Target, a bacterial trigger factor C-terminal domain-containing protein (possibly one domain of it): MNDNNLTIPAEVQTFLEGMLQDAGMNLADDDMKTEMVKELYLRLDAYITSVVATALPQKHLDEFIKMNEEKRSREEVEQFLQDNMPHSKEVFAKAFSDFRSLYLGNVKKARDGAN

Starting binder, a nanobody (VHH) of 123 residues: QVQLVESGGGLVQAGGSLRLSCAASGRLPSNRAMGWFRQAPGKERESVAAIGWELGLTHYADSVKGRFTISRDNSKNTVYLQMNSLKPEDTAVYYCAAMESIFQKDDEPENYWGQGTQVTVSS

A model of the two together, with the target as the first chain:
């Protein structure tokens, strides 16, 4: 499915492009690069969602789930998490770092297994 | 419409094991995180374990780390929760869920929840 309405924040775009470069993806074709970045963004979004669901205190989980269904703005969700999730900046930073490490590790493993 | 169906719950003695299954009856959007949640009587729902989309990233609540393992079988469209070394405090209704993402929502954002399966751990 083509999703031409996907908007990726510039900082996240740069992060994902750096990941592709570090994985050894020399993508001369802008359309291919764009599609790979979109796919990674969707995976990252799902991963962050799972991390937040686990890190958020139990008493705030139901409200978070409801906000997720209501298409609340990114700013509203970030403010909610800042207010209700201990160490939210550290949680996000670790999640991005772990996502990158797992992705690059999986790429290395696939290359090593293929010999 | 996607439906999630849990199975594998039951009564077990402390120290025992159970394996929960969550089968999806339709096609889930590829960007959904899958997870297990639980709710004990009189308590709020809590996250137990989550597994990311294709990469298989896993996360666990501190109370279950080392005892529970979440996994999935993409060919069967099924997520599992292996629960070992069960304790009475693990007693709850366990729910499987496919969660809408934080940043990029579908046109009709909906979290999908199973009906729940009872797990009872006796002393």
């Amino acid at each position: 499915m083509n999703d031409n309405n996907l908007t990726i924040p510039a900082e996240v775009q740069t992060f994902l492009e750096g990941m592709l470069q570090d994985a050894g993806m020399n993508l001369a074709d802008d359309d291919m690069k764009t599609e790979m970045v979109k796919e990674l963004y969707l995976r990252l979004d799902a991963y962050i969602t799972s991390v937040v669901a686990t890190a958020l205190p139990q008493k705030h989980l139901d409200e978070f789930i409801k906000m997720n269904e209501e298409k609340r703005s990114r700013e509203e969700v970030e403010q909610f998490l800042q207010d209700n999730m201990p160490h939210s900046k550290e949680v996000f930073a670790k999640a991005f770092s772990d996502f990158r490490s797992l992705y690059l590790g999986n790429v290395k493993k696939a290359r090593d297994g293929a010999n | 419409q996607v439906q999630l169906v849990e199975s594998g719950g039951g009564l077990v003695q402390a120290g025992g094991s159970l394996r929960l299954s969550c089968a999806a009856s339709g096609r889930l959007p590829s960007n959904r995180a899958m997870g297990w949640f639980r709710q004990a009587p009189g308590k709020e729902r809590e996250s137990v374990a989550a597994i990311g989309w294709e990469l298989g990233l896993t996360h666990y609540a501190d109370s279950v780390k080392g005892r529970f393992t979440i996994s999935r079988d993409n060919s069967k469209n099924t997520v599992y929760l292996q629960m070992n070394s069960l304790k009475p405090e693990d007693t709850a209704v366990y729910y499987c869920a496919a969660m809408e993402s934080i940043f990029q929502k579908d046109d009709e954002p909906e979290n999908y929840w199973g009906q729940g399966t009872q797990v009872t751990v006796s002393s």

The structures and binding effects described here were all computed, and none was measured. Residues are numbered sequentially along each chain, without an antibody numbering scheme.

The site was largely helical. The binder's CDR3 lay against target D45, I48, T49 and F64 and reached N68 and K71. CDR2 covered target R43, Y47, F99 and L102, CDR1 touched target L42, and framework residues met the target from Q58 to I65. Each mutant was compared with the parent sequence, meaning the best design up to that point.

The mutant H59R/S101M scored below the parent sequence. In CDR2, H59 had hydrogen-bonded to target Y47 and packed against Y47, V51 and T54, while S101 in CDR3 had rested on target D45. Both replacements were longer and may have fitted poorly, but no reliable pose emerged to show which mattered.

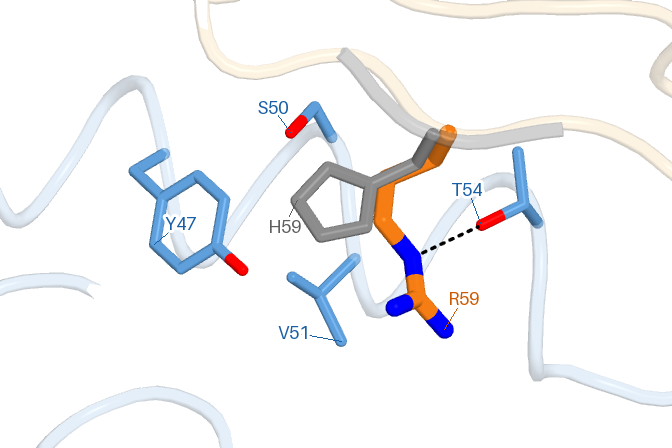
H59R beside target Y47, S50, V51 and T54, with the old side chain in gray, the new one in orange and target residues in blue. Each close-up shows one of several predicted models, with close polar atoms joined by dashes; the discussion ignores those that don't recur across predictions.

S101D left the score essentially unchanged. The aspartate kept serine's contact with target D45 and added one with A46, although it brought two negative charges close together. Elsewhere, binder H59 lost its hydrogen bond to target Y47. The parent sequence was retained.

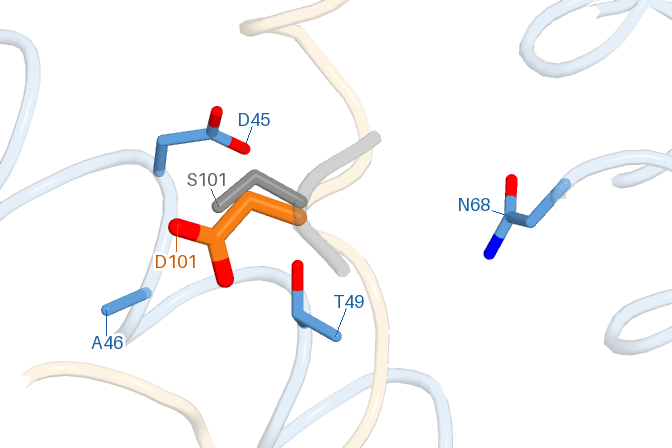
S101D with target D45, A46, T49 and N68.

S101G also scored level with the parent sequence and was not adopted. Glycine only grazed target D45, T49 and N68, while binder E100 gained a salt bridge to target K71. The serine side chain therefore seemed dispensable.

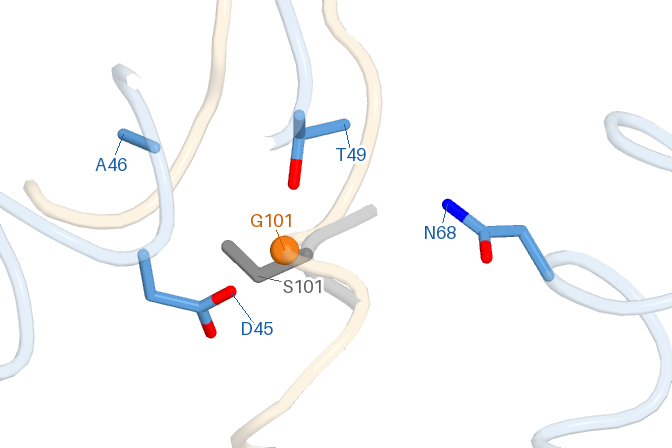
S101G near target D45, A46, T49 and N68.

For E100G, the predicted effect on binding was negligible, and the parent sequence stood. This CDR3 residue hydrogen-bonded to target N68 through its backbone, so glycine could keep the bond without a side chain.

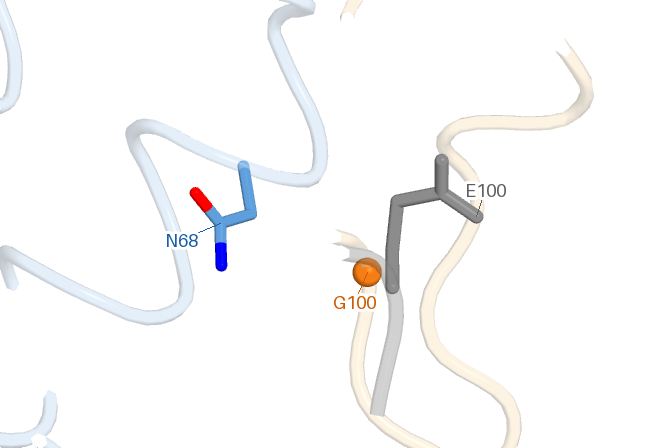
E100G next to target N68.

N31Q/H59Q/K105L was predicted to weaken binding greatly. The mutations altered a CDR1 contact with target L42, the histidine against target Y47, and a CDR3 lysine lying on target N68 and K71. With all three loops changed and no dependable pose, the loss could not be assigned to one position.

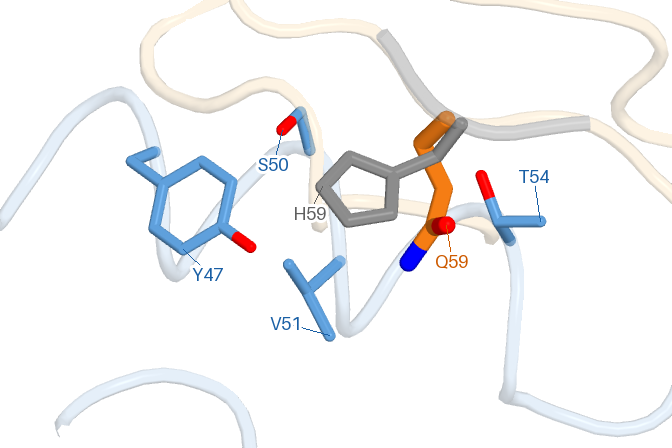
H59Q overlaid on the parent pose, with target Y47, S50, V51 and T54.

The CDR3 mutant E100D/I102L/D107W was inferior by the score. D107 had made no stable contact, and E100 had used its backbone. I102, however, had packed among target I48, T49, V52, F64 and V77 while its backbone bonded to D45 and T49. Leucine's different branching might have disturbed that fit, although the complex was too uncertain to confirm this.

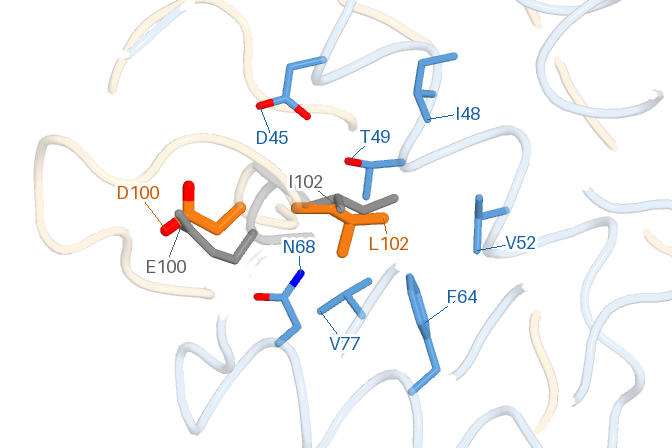
I102L and E100D with target D45, I48, T49, V52, F64, N68 and V77.

L57F/S101D was predicted to impair binding. L57 in CDR2 had packed against target Y47 and L102. Since S101D alone had been neutral, the cost presumably arose from the phenylalanine or from the pairing, but the mutant gave no trustworthy pose to examine.

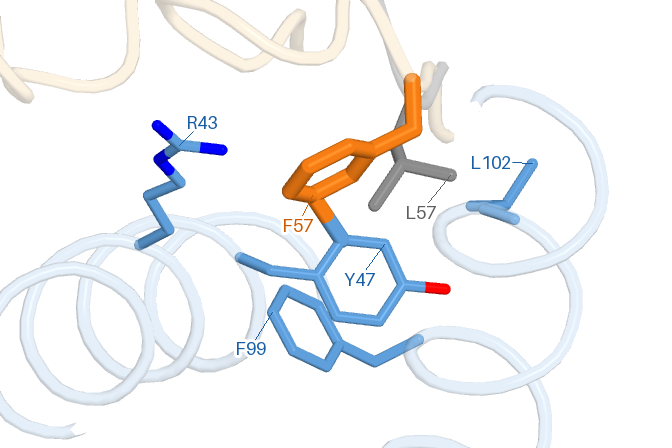
L57F among target R43, Y47, F99 and L102.

S101T/P109K/E110V scored far below the parent sequence, and its placement on the target was uncertain. S101 had touched target D45, P109 had packed on target K71, and E110 had lacked a lasting contact. Exchanging proline for lysine could have loosened CDR3 and set like charges together, but the other two mutations may also have contributed.

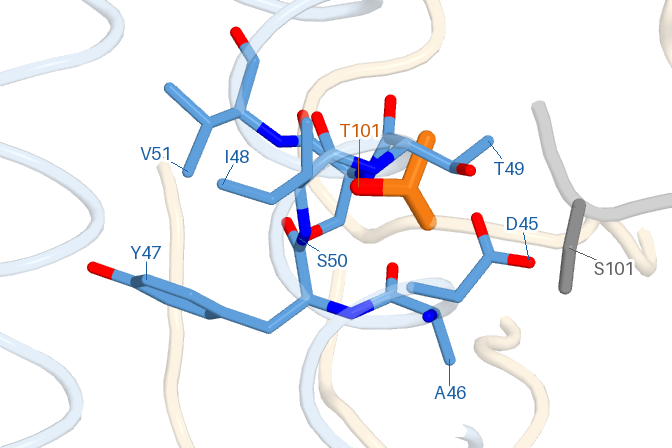
S101T overlaid on the parent pose, with target residues D45 through V51.

G52T was predicted to strengthen binding. The CDR2 glycine had made no consistent contact, whereas threonine packed against target A46 and Y47. Its short, branched side chain probably filled unused space against the helix. This mutant became the parent sequence.

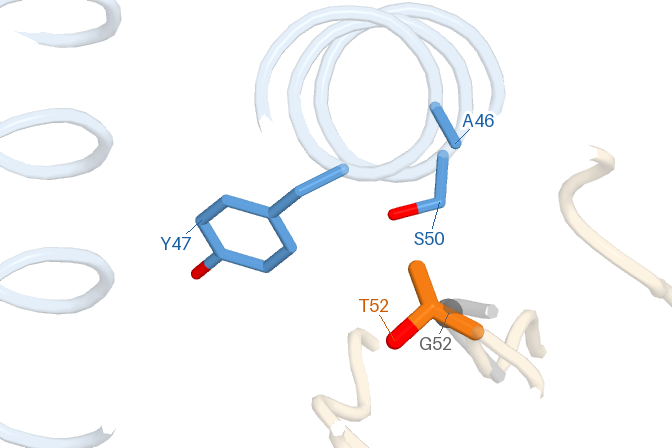
G52T facing target A46, Y47 and S50.

K105R/E108D scored below the new parent sequence. In CDR3, K105 had packed on target N68 and E70; arginine packed on N68 and K71 and hydrogen-bonded to the N68 backbone. Neither acid at binder position 108 held a contact. Binder N31 lost its packing on target L42, but the local contacts did not explain the decline.

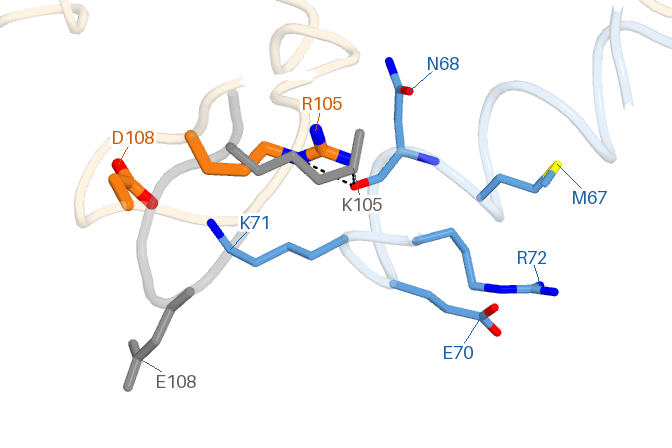
K105R and E108D with target M67, N68, E70, K71 and R72.

With S101L, binding was predicted to weaken. Leucine touched target A46 as well as D45, and binder N31 again lost target L42. Because glycine and aspartate had been tolerated here, a bulky nonpolar group beside the target's carboxylate was a plausible cause.

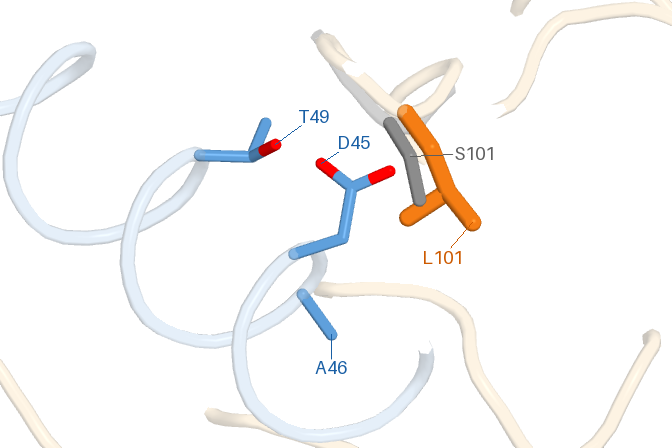
S101L beside target D45, A46 and T49.

L55D/F103L was far superior by the score. In CDR2, L55 had packed on target F99 and L102; aspartate kept the latter contact and formed a salt bridge with target R43. In CDR3, leucine gave up phenylalanine's contacts with target R74, V77 and E78, gained Y41, and preserved both the packing and the backbone hydrogen bond at D45. Charge pairing and a better hydrophobic fit may each have helped, but neither mutation was tested alone. Both passed into the parent sequence.

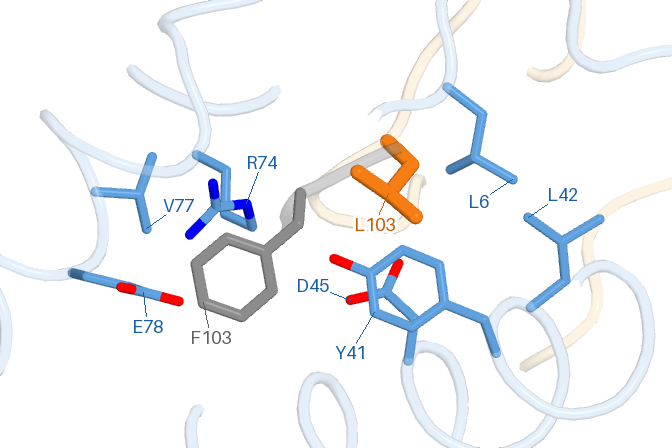
F103L with target L6, Y41, L42, D45, R74, V77 and E78.

L103P was predicted to impair binding severely. Leucine had packed on target Y41 and D45 and bonded to D45 through its backbone, whereas proline kept no stable contact. Proline has no amide hydrogen to donate and restricts the backbone, which likely explained why it could not preserve the bond shared by phenylalanine and leucine.

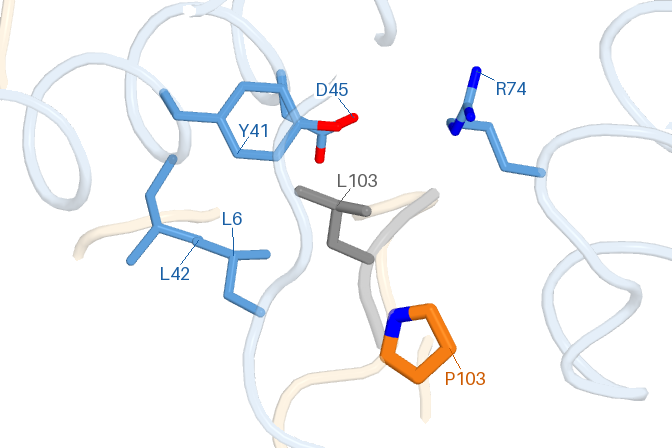
L103P near target L6, Y41, L42, D45 and R74.

L57F by itself scored about the same as the parent sequence and was set aside. The ring packed on target Y47, F99 and L102, just as leucine had. This hydrophobic patch apparently accepted either side chain.

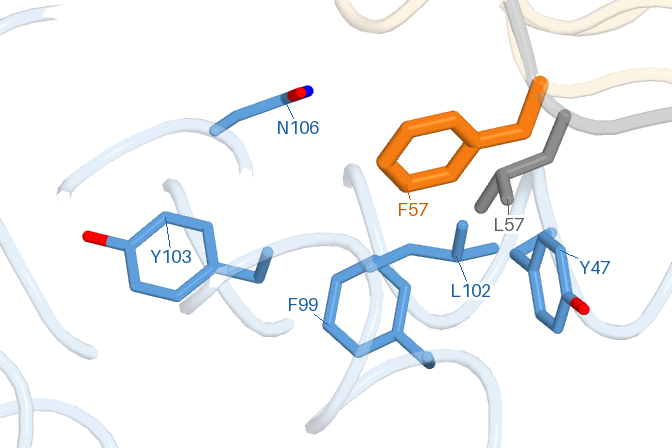
L57F with target Y47, F99, L102, Y103 and N106.

I51A/L103R/N111G proved far inferior by the score. I51 had only brushed target S50, and N111 had packed on target E69. Arginine replaced the leucine against target Y41 and D45, putting a positive charge near where phenylalanine had met target R74. That may have been unfavorable, as may shrinking I51 within the nanobody fold, but no credible pose was available to distinguish them.

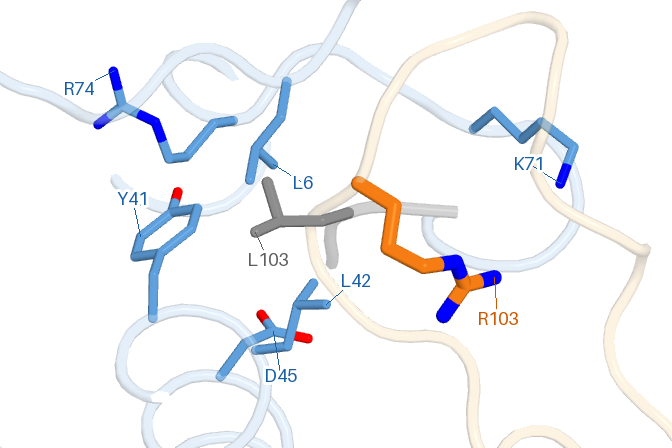
L103R with target L6, Y41, L42, D45, K71 and R74.

A large predicted weakening of binding followed A50R/I102D/P109D, which could not be placed with confidence. A50 had sat against target S50, I102 had packed on target V77 and bonded to D45, and the P109 backbone had bonded to target K71. Arginine may have crowded the first site, and aspartate at 102 would have brought charge into a greasy recess beside an acidic residue. The separate costs remained unknown.

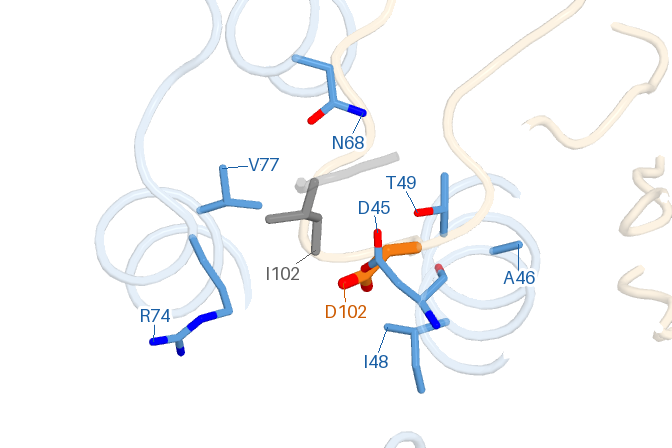
I102D overlaid on the parent pose, with target D45, I48, T49, N68, R74 and V77.

R32Y/E110K scored below the parent sequence. R32 in CDR1 had formed a salt bridge with target E39 and packed on L42, while tyrosine made only a glancing contact with target A46. Binder position 110 had no persistent contact in either form. The lost salt bridge was a reasonable explanation, although the charge reversal at 110 could also have mattered.

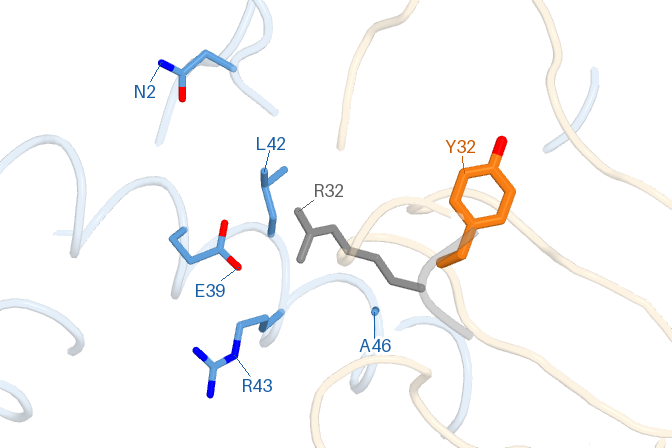
R32Y with target N2, E39, L42, R43 and A46.

L57F/S101G/P109A was predicted to improve binding and became the parent sequence. F57 retained the contacts with target Y47, F99 and L102, G101 gave up serine's hydrogen bond to target D45, and A109 kept the backbone bond to target K71. Binder H59 recovered its hydrogen bond and packing with target Y47, and traded a hydrogen bond to T54 for packing. L57F and S101G had each been neutral alone, the latter in the starting binder, so the gain might have come from P109A or from the combination.

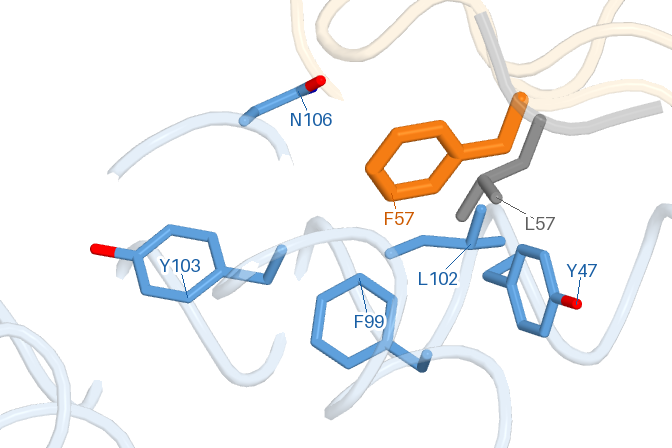
L57F against target Y47, F99, L102, Y103 and N106.

The best design carried G52T, L55D, L57F, S101G, F103L and P109A. It scored far above the starting binder, and its interface was predicted with confidence.

Final sequence: QVQLVESGGGLVQAGGSLRLSCAASGRLPSNRAMGWFRQAPGKERESVAAITWEDGFTHYADSVKGRFTISRDNSKNTVYLQMNSLKPEDTAVYYCAAMEGILQKDDEAENYWGQGTQVTVSS

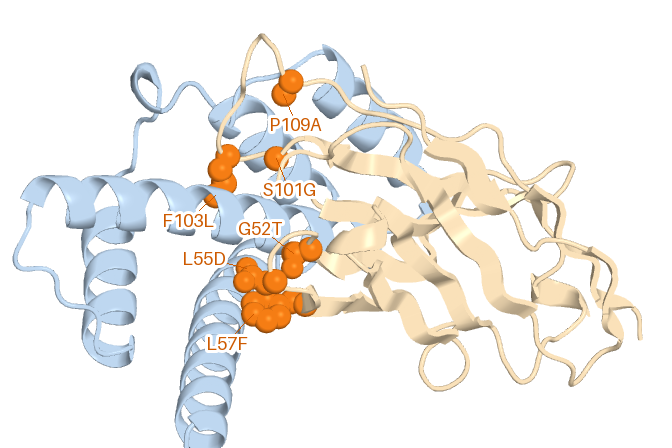
The final complex, with the target in pale blue, the binder in pale orange and side chains that differ from the start as orange spheres.

Overall, the predictions favored a binder whose CDR3 backbone at 102 to 104 hydrogen-bonded to target D45. Isoleucine at 102 packed among target I48, F64 and V77, and leucine at 103 lay against target Y41. Binder position 101 suited a small residue, while 100, 106 and 109 offered backbone bonds to target N68 and K71. In CDR2, the preferred design placed threonine at 52 against target A46 and Y47, aspartate at 55 opposite target R43, leucine or phenylalanine at 57 on the hydrophobic patch, and histidine at 59 beside target Y47. The framework added a salt bridge from binder R45 to target D62.

The clearest substitutions to avoid were proline at binder position 103 and leucine at 101. Charge at 102 or 103, arginine at 50, and replacement of R32 or H59 also appeared unfavorable, although that evidence came only from mutants carrying several changes.